# Substitutions in a minibinder against a Burkholderiales helix-turn-helix protein

Target, a helix-turn-helix protein from Burkholderiales (possibly one domain of it): MDAALAKAIFWVSHEDKVLTPRQRKVVNLLLDAGPNGFEGGMNTRKYESVGSTSRATASRELIELEDMGLLCKVGGGRSTRYYLNIPGWGPADQASSDTPFHDG

Starting minibinder, 86 residues: DYFDFDDDDNNNADLAAAARLLANQLEDIFERIMRGGGKDEIIRRAKEAFIRIVLRAERRGRLSASTLDKLMDLFNRFIRRVRRRA

Modelled complex:
Amino acid sequence: MDAALAKAIFWVSHEDKVLTPRQRKVVNLLLDAGPNGFEGGMNTRKYESVGSTSRATASRELIELEDMGLLCKVGGGRSTRYYLNIPGWGPADQASSDTPFHDG
Amino acid sequence: DYFDFDDDDNNNADLAAAARLLANQLEDIFERIMRGGGKDEIIRRAKEAFIRIVLRAERRGRLSASTLDKLMDLFNRFIRRVRRRA
Repeated sequence: MDAALAKAIFWVSHEDKVLTPRQRKVVNLLLDAGPNGFEGGMNTRKYESVGSTSRATASRELIELEDMGLLCKVGGGRSTRYYLNIPGWGPADQASSDTPFHDG
Repeated sequence: DYFDFDDDDNNNADLAAAARLLANQLEDIFERIMRGGGKDEIIRRAKEAFIRIVLRAERRGRLSASTLDKLMDLFNRFIRRVRRRA
């Protein structure tokens, strides 16, 4: 599926969801990265950095995005990661990350 | 392998056909469900119609960026119309 098509279907499917500007920015970054472009998933630390926000806000906004169905949560505790809720964009290769930054 | 000159010439016809199909389906949904404040059902059916039409066009190799933009515009205008109703 072409990335532009996936992005269009994603936003059409979620037209009723109300996101903060920060949430919208981060979701668009994930969409623009494509199915293989954001390996290792989103976590609170990455969200803090990308969104220029506090840890508490990042955690809350990620939980909200997951609760809305825009993200799906994978792993647990400190290994919790979030992926776009799009078939084929999730953790198909979550065990093999090319993002050694925090996985490291 | 399905790169075909006919697709380019038919792109405007395919664009018009897909847009016309979506517009017709949205109007039918609106007419049949508008009474009784069935806003959520109207929107759900509109989402289904959009997704079905774009996926069909993509499977046939006929989904261009301009077609997608037009379908998005039709969908968004329809949703605004539905949400604006009493």

The site lay at the target's N-terminus, where a helix presented nonpolar A4, L5, A8, I9 and V12, followed by S13 and the acidic loop residues E15 and D16. The binder covered it with helices 2 and 3 and the loop between them.

All structures and changes in binding were computed, not measured. Each mutant was built on and compared with the best design so far, called the template. Substitutions always refer to the binder.

## K47L+F50W

For the K47L+F50W mutant, predicted affinity declined sharply, and no reliable complex emerged. Binder K47, on helix 2, had formed salt bridges with target E15 and D16 and a hydrogen bond to the S13 backbone. Leucine can make neither, while tryptophan may have crowded target V12, where F50 had rested.

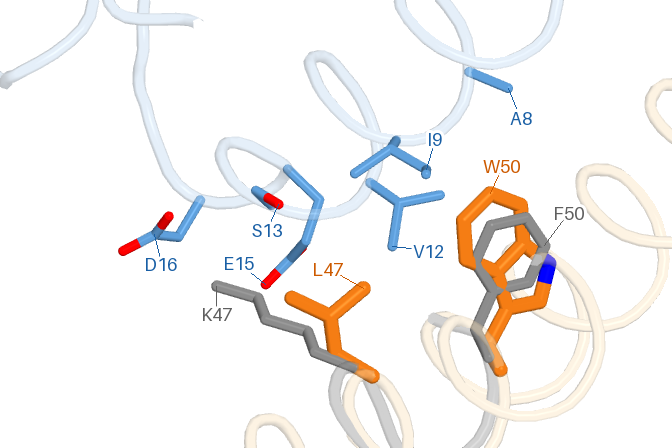
K47L+F50W overlaid on the template's pose near target V12, S13, E15 and D16, with old side chains gray, new ones orange and target residues blue. Dashes in these pictures mark polar contacts in a single prediction; a bond that most other predictions lack is treated as absent in the text.

## I43V+F50L+L68K

The binder bearing I43V+F50L+L68K was predicted to stick far worse than the template, and its placement was uncertain. I43 had only grazed target E15, so the other changes were likelier causes. F50L removed the ring against target V12, and L68K put a charge where helix 3 had met nonpolar A4 and A8.

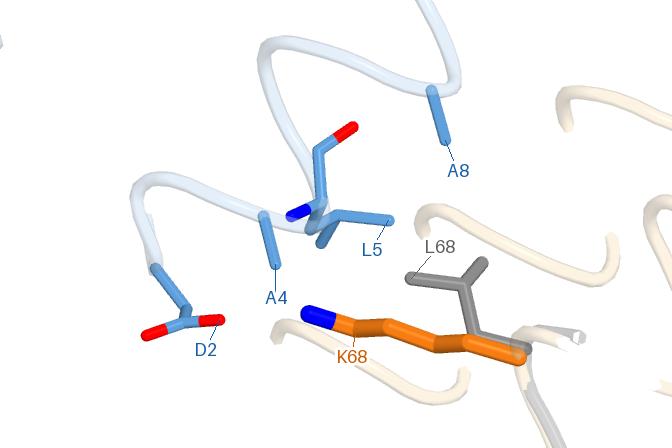
L68K overlaid on the template's pose beside target A4, L5 and A8.

## V54I+F75K+R83N

With V54I+F75K+R83N, modelled binding probably deteriorated severely, leaving no dependable pose. V54I added bulk against target L5 and I9. On helix 3, F75K replaced a ring that had covered target V12 and E15, and R83N removed the charge paired with E15. Any of these could have mattered.

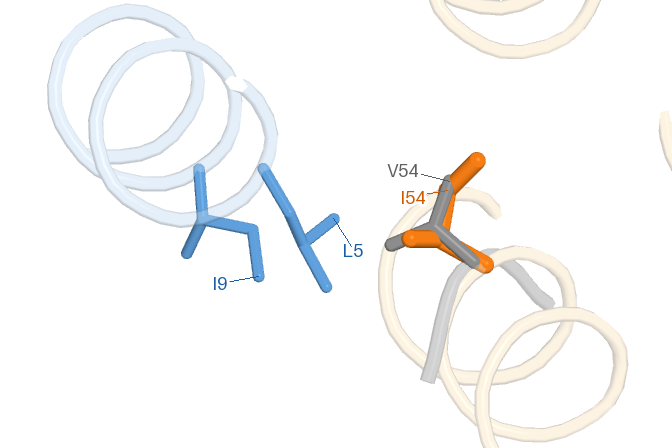
V54I overlaid on the template's pose beside target L5 and I9.

## L55E+L63I+R83L

For L55E+L63I+R83L, computed affinity fell steeply, and the binder could not be placed reliably. L55E brought an acid to hydrophobic target I9, L63I reshaped the loop side chain touching target L5, and R83L gave up the salt bridge to E15. Both ends of the interface were altered at once.

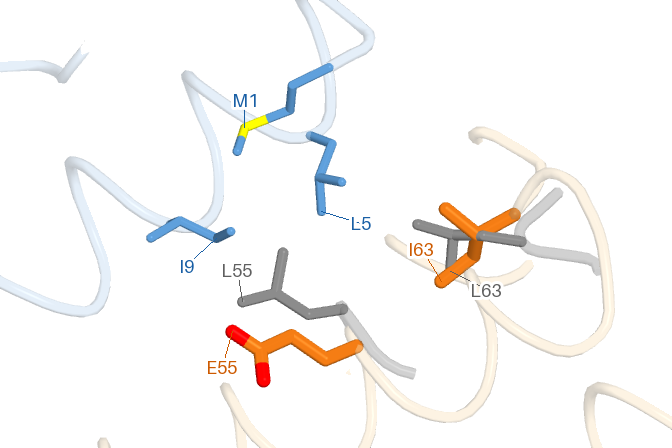
L55E and L63I overlaid on the template's pose near target L5 and I9.

## K47G+L68Y

The K47G+L68Y binder was expected to hold much more weakly than the template, with no clear docking arrangement. Glycine removed the side chain that had reached target V12, S13, E15 and D16, and it tends to destabilize helices. Tyrosine may have been too large for L68's place against target A4 and A8.

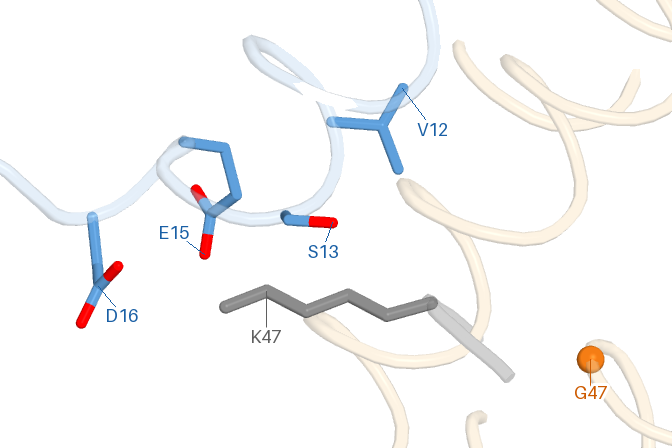
K47G overlaid on the template's pose near target V12, S13, E15 and D16.

## F50M+I51F

With F50M+I51F, predicted binding deteriorated greatly, and no trustworthy pose remained. F50 had lain against target V12 and I51 against target I9. Both replacements were hydrophobic, which suggested that shape also mattered along this part of helix 2.

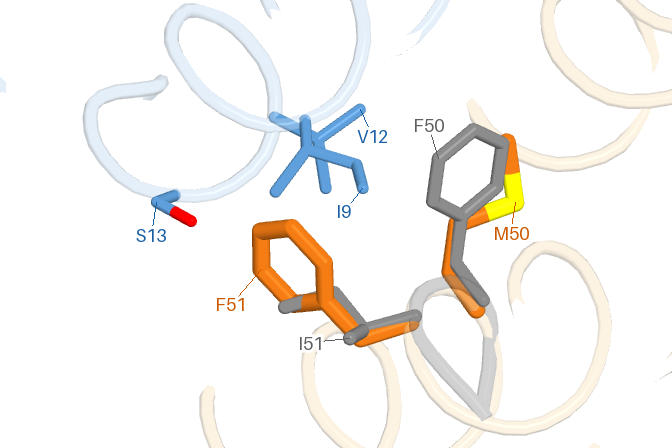
F50M+I51F overlaid on the template's pose near target I9, V12 and S13.

## V54A+E58D

For V54A+E58D, predicted affinity improved, and this mutant became the template. Binder V54 had packed against target L5 and I9, whereas alanine only brushed L5. D58 kept the L5 contact that E58 had made. The shorter side chains may have let the helices settle together more comfortably, though neither was tested alone.

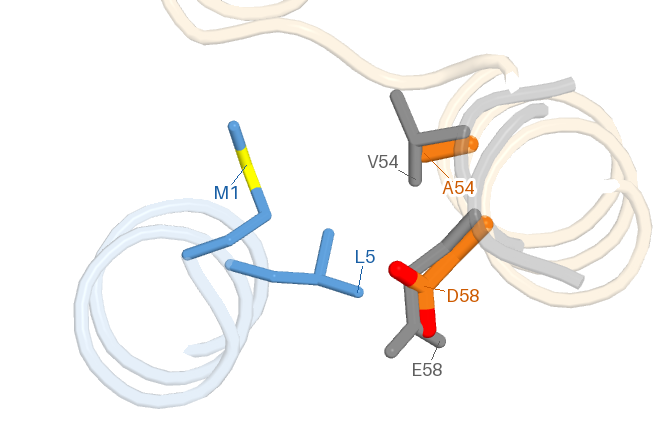
V54A+E58D beside target M1 and L5, with the old binder overlaid on the new pose.

## D7V+I29E+A65P

The binder bearing D7V+I29E+A65P was predicted to stick better than the template, and all three substitutions were carried forward. Positions 7 and 29, on helix 1, had no lasting target contact before or after. P65 gained packing against target M1 and sat at the start of helix 3, where proline is often well tolerated. That may have helped, even though binder D58 now lay near the like charge of target D2.

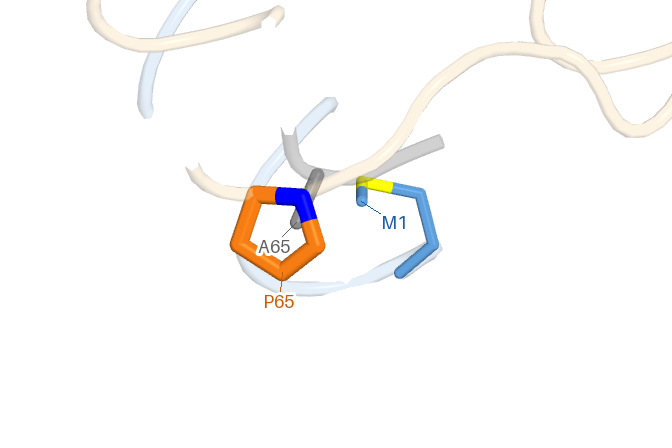
A65P beside target M1.

## F50H+L63F+S64M

With F50H+L63F+S64M, computed binding probably weakened drastically, and the pose became unreliable. Histidine offered target V12 a smaller, more polar ring. In the binder's loop, L63 had packed against target M1 and L5, and S64 had skimmed M1. Enlarging both may have crowded that end of the site.

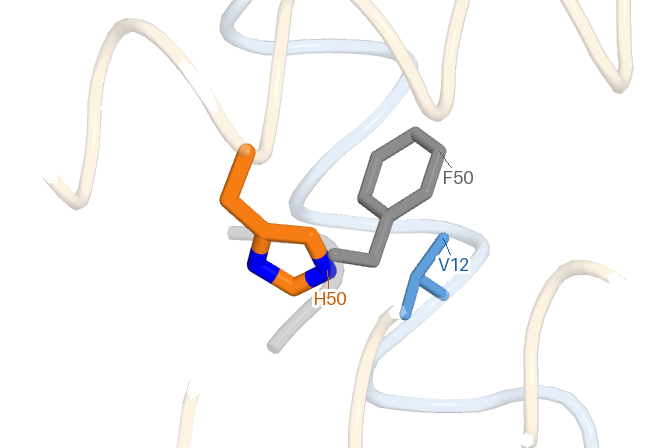
F50H beside target V12.

## F50D+L68D+F75E

For F50D+L68D+F75E, predicted affinity dropped heavily, without a credible complex. Acids replaced three hydrophobic side chains that had together covered target A4, L5, A8 and V12. Burying carboxylates is costly, and E75 might also have repelled target E15.

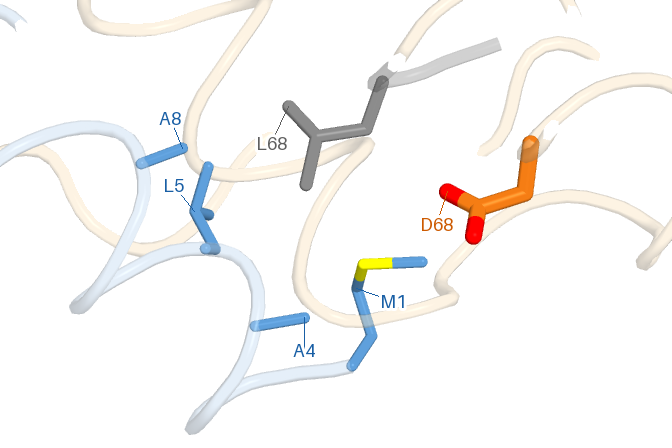
L68D overlaid on the template's pose near target A4, L5 and A8.

## K47E+I51T+P65Y

The K47E+I51T+P65Y binder was modelled as sticking far less well than the template, and it found no convincing position. K47E reversed the charge beside acidic target E15 and D16. I51T offered target I9 less nonpolar surface, and P65Y replaced the proline that had touched target M1.

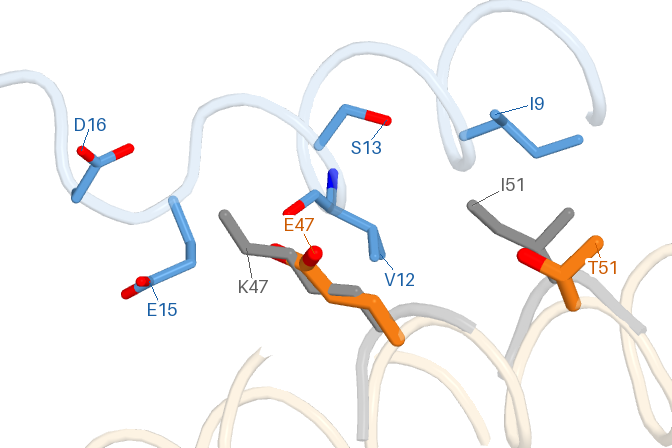
K47E and I51T overlaid on the template's pose near target I9, S13, E15 and D16.

## K47Q+I79F

With K47Q+I79F, predicted binding deteriorated sharply, and the arrangement was left in doubt. Glutamine can donate hydrogen bonds, as K47 had to the target's S13 backbone, but it is shorter and uncharged. I79F added a bulky ring where helix 3 had scarcely reached target E15, so the loss could not be assigned to glutamine alone.

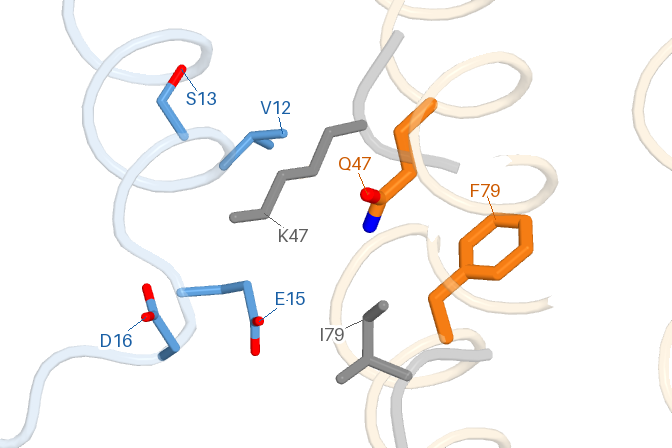
K47Q+I79F overlaid on the template's pose near target S13, E15 and D16.

## K47L+F50Y+I51M

For K47L+F50Y+I51M, computed affinity declined steeply, with no dependable structure for the pair. Leucine again removed the hydrogen-bond donor to target S13. Tyrosine added a hydroxyl to the ring against target V12, and flexible methionine replaced branched isoleucine against I9. The two milder changes could not be judged apart from K47L.

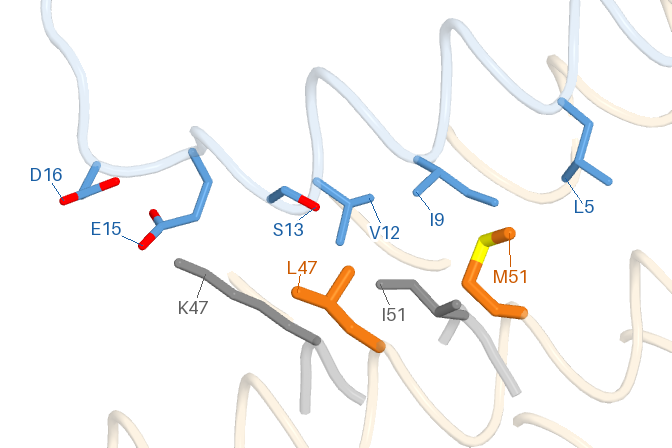
K47L and I51M overlaid on the template's pose near target I9, V12, S13 and E15.

## A54S+M72L

The binder bearing A54S+M72L was predicted to stick about as well as the template, which was retained. Serine, like alanine, only brushed target L5. On helix 3, L72 kept methionine's contact with target A8 but lost the one with V12. These positions apparently allowed modest variation.

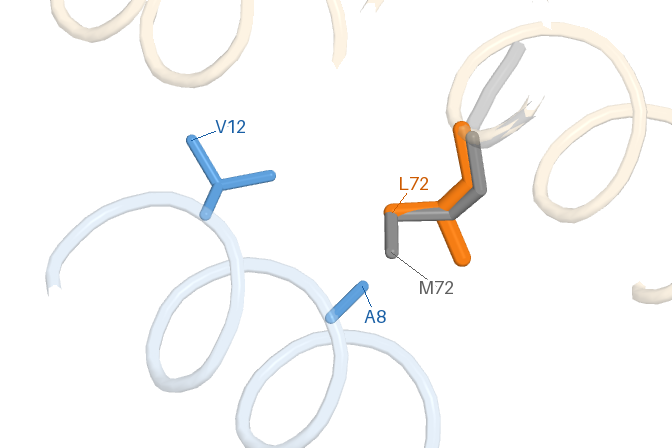
M72L beside target A8 and V12.

## F50R+L63V+F75P

With F50R+L63V+F75P, modelled binding probably worsened greatly, and no pose could be trusted. Both binder rings that had covered target V12 were gone, one replaced by a charge and the other by a proline likely to disrupt helix 3. Valine also shortened the loop's reach toward target M1 and L5.

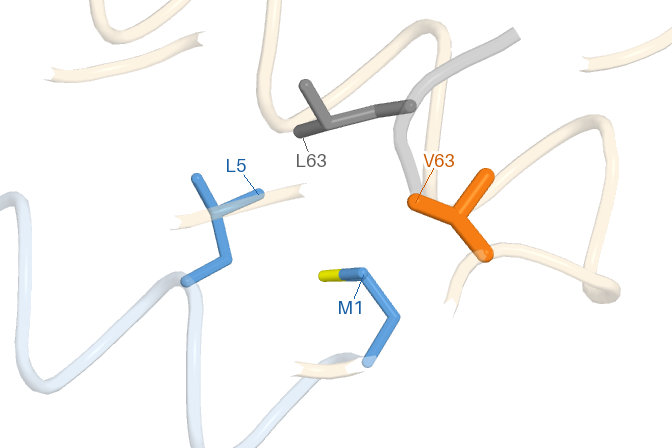
L63V overlaid on the template's pose beside target M1 and L5.

## F50S+I51Y+A54I

For F50S+I51Y+A54I, predicted affinity fell a long way, and the binder's position was unresolved. Serine was probably too small and polar to cover target V12. Tyrosine added bulk at target I9, while isoleucine filled the space near L5 that alanine had left open.

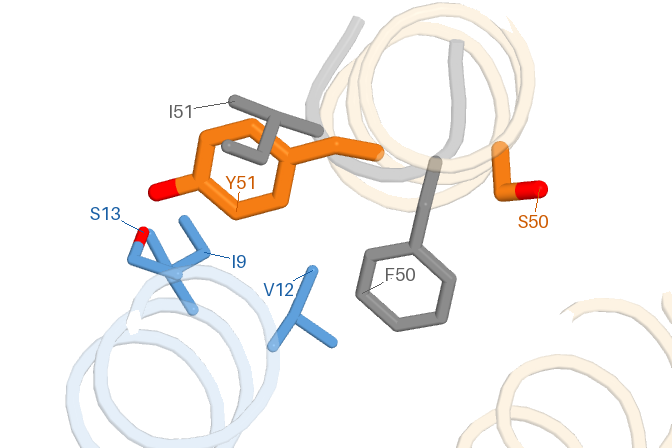
F50S and I51Y overlaid on the template's pose near target I9, V12 and S13.

## L68I+N76H

The L68I+N76H binder was predicted to hold more tightly than the template and replaced it. I68 kept leucine's contacts with target A4 and L5 but lost A8, and binder L63 no longer packed against target M1. Position 76, also on helix 3, made no persistent target contact in either form. The contacts did not explain the gain.

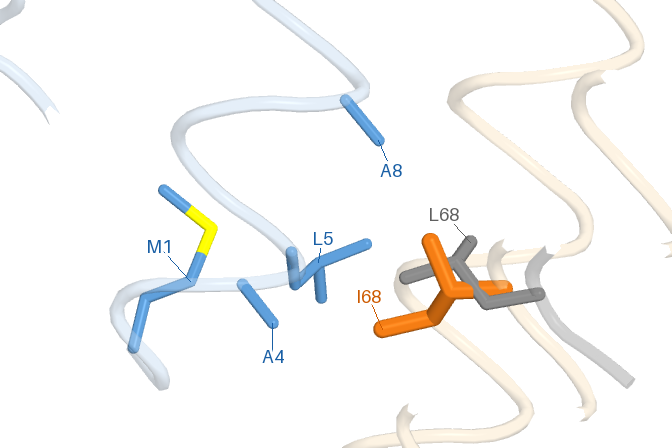
L68I beside target A4, L5 and A8.

## I43M+A54V+L63I

With I43M+A54V+L63I, computed binding deteriorated greatly. V54 regained packing against target L5 and I9, but I63 now only skimmed L5, and M43 grazed E15 as isoleucine had. Binder K47 gained a salt bridge to target E15 while losing its packing and hydrogen bond with S13. Bulk at position 54 may have shifted the fit, so that added contacts came at the expense of others.

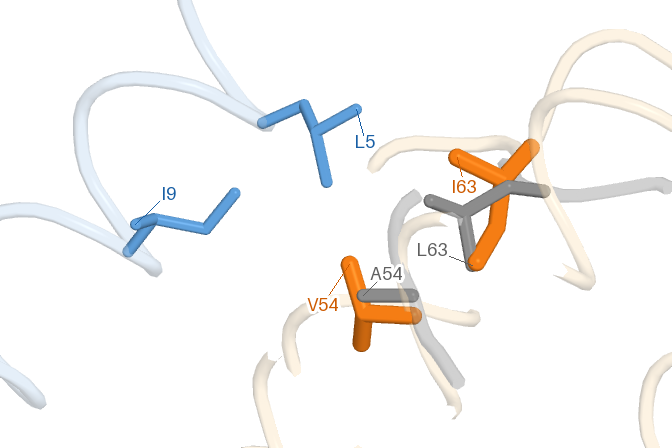
A54V and L63I beside target L5 and I9.

## F50R+M72F

For F50R+M72F, predicted affinity declined severely, and no reliable binding mode was found. Binder F50 and M72 had both packed against target A8 and V12. Arginine brought a charge to that nonpolar patch, and a rigid ring may not have fitted where methionine had.

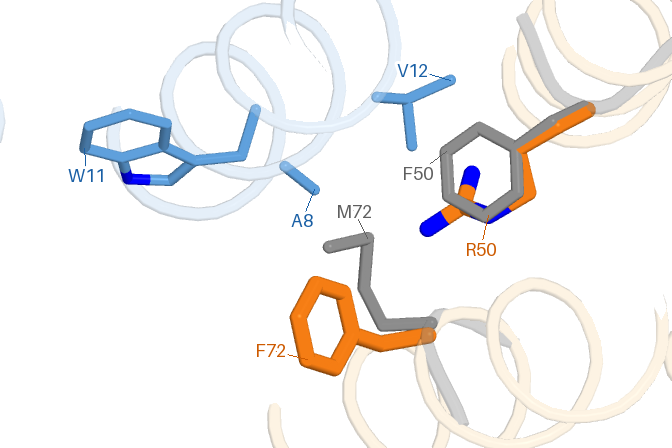
F50R+M72F overlaid on the template's pose near target A8, W11 and V12.

## The final design

The best design carried D7V+I29E+V54A+E58D+A65P+L68I+N76H. It was predicted to bind far better than the starting design, with a confidently modelled interface.

Final sequence: DYFDFDVDDNNNADLAAAARLLANQLEDEFERIMRGGGKDEIIRRAKEAFIRIALRADRRGRLSPSTIDKLMDLFHRFIRRVRRRA

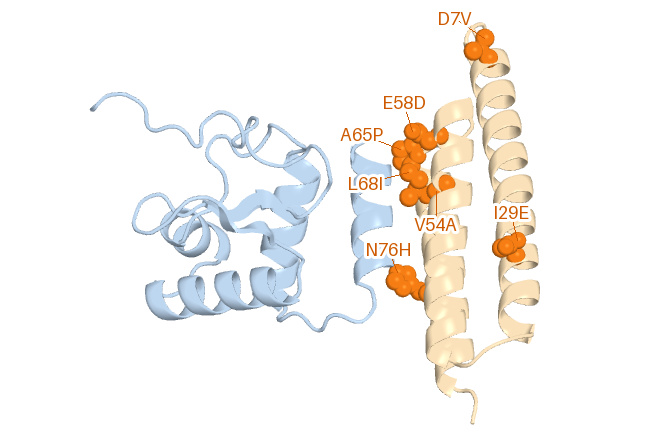
The final complex, with the target pale blue, the binder pale orange and side chains that differ from the start as orange spheres.

## What this target wants from a binder

The predictions favored a close hydrophobic fit along the target's first helix. Binder F50, M72 and F75 covered target V12, with the first two also meeting A8. I51 and L55 met target I9, L63 and I68 met L5, and I68 also reached A4. Every mutant that replaced F50, I51, L63 or F75 fared far worse, even with nonpolar replacements, though each carried other changes too.

At the acidic end, the predictions favored positive side chains. In the final model, binder K47 hydrogen-bonded to the target's S13 backbone and paired with D16, while R83 paired with E15. No mutant lacking either residue kept a reliable pose.

Near target L5, the favored combination was a small residue at binder position 54, aspartate at 58 and isoleucine at 68, with proline starting helix 3. These arrived alongside other substitutions, so their individual contributions remained unknown. The predictions argued against charges on the nonpolar patch, extra bulk at positions 51, 54 and 68, and the loss of positive charge beside target E15 and D16.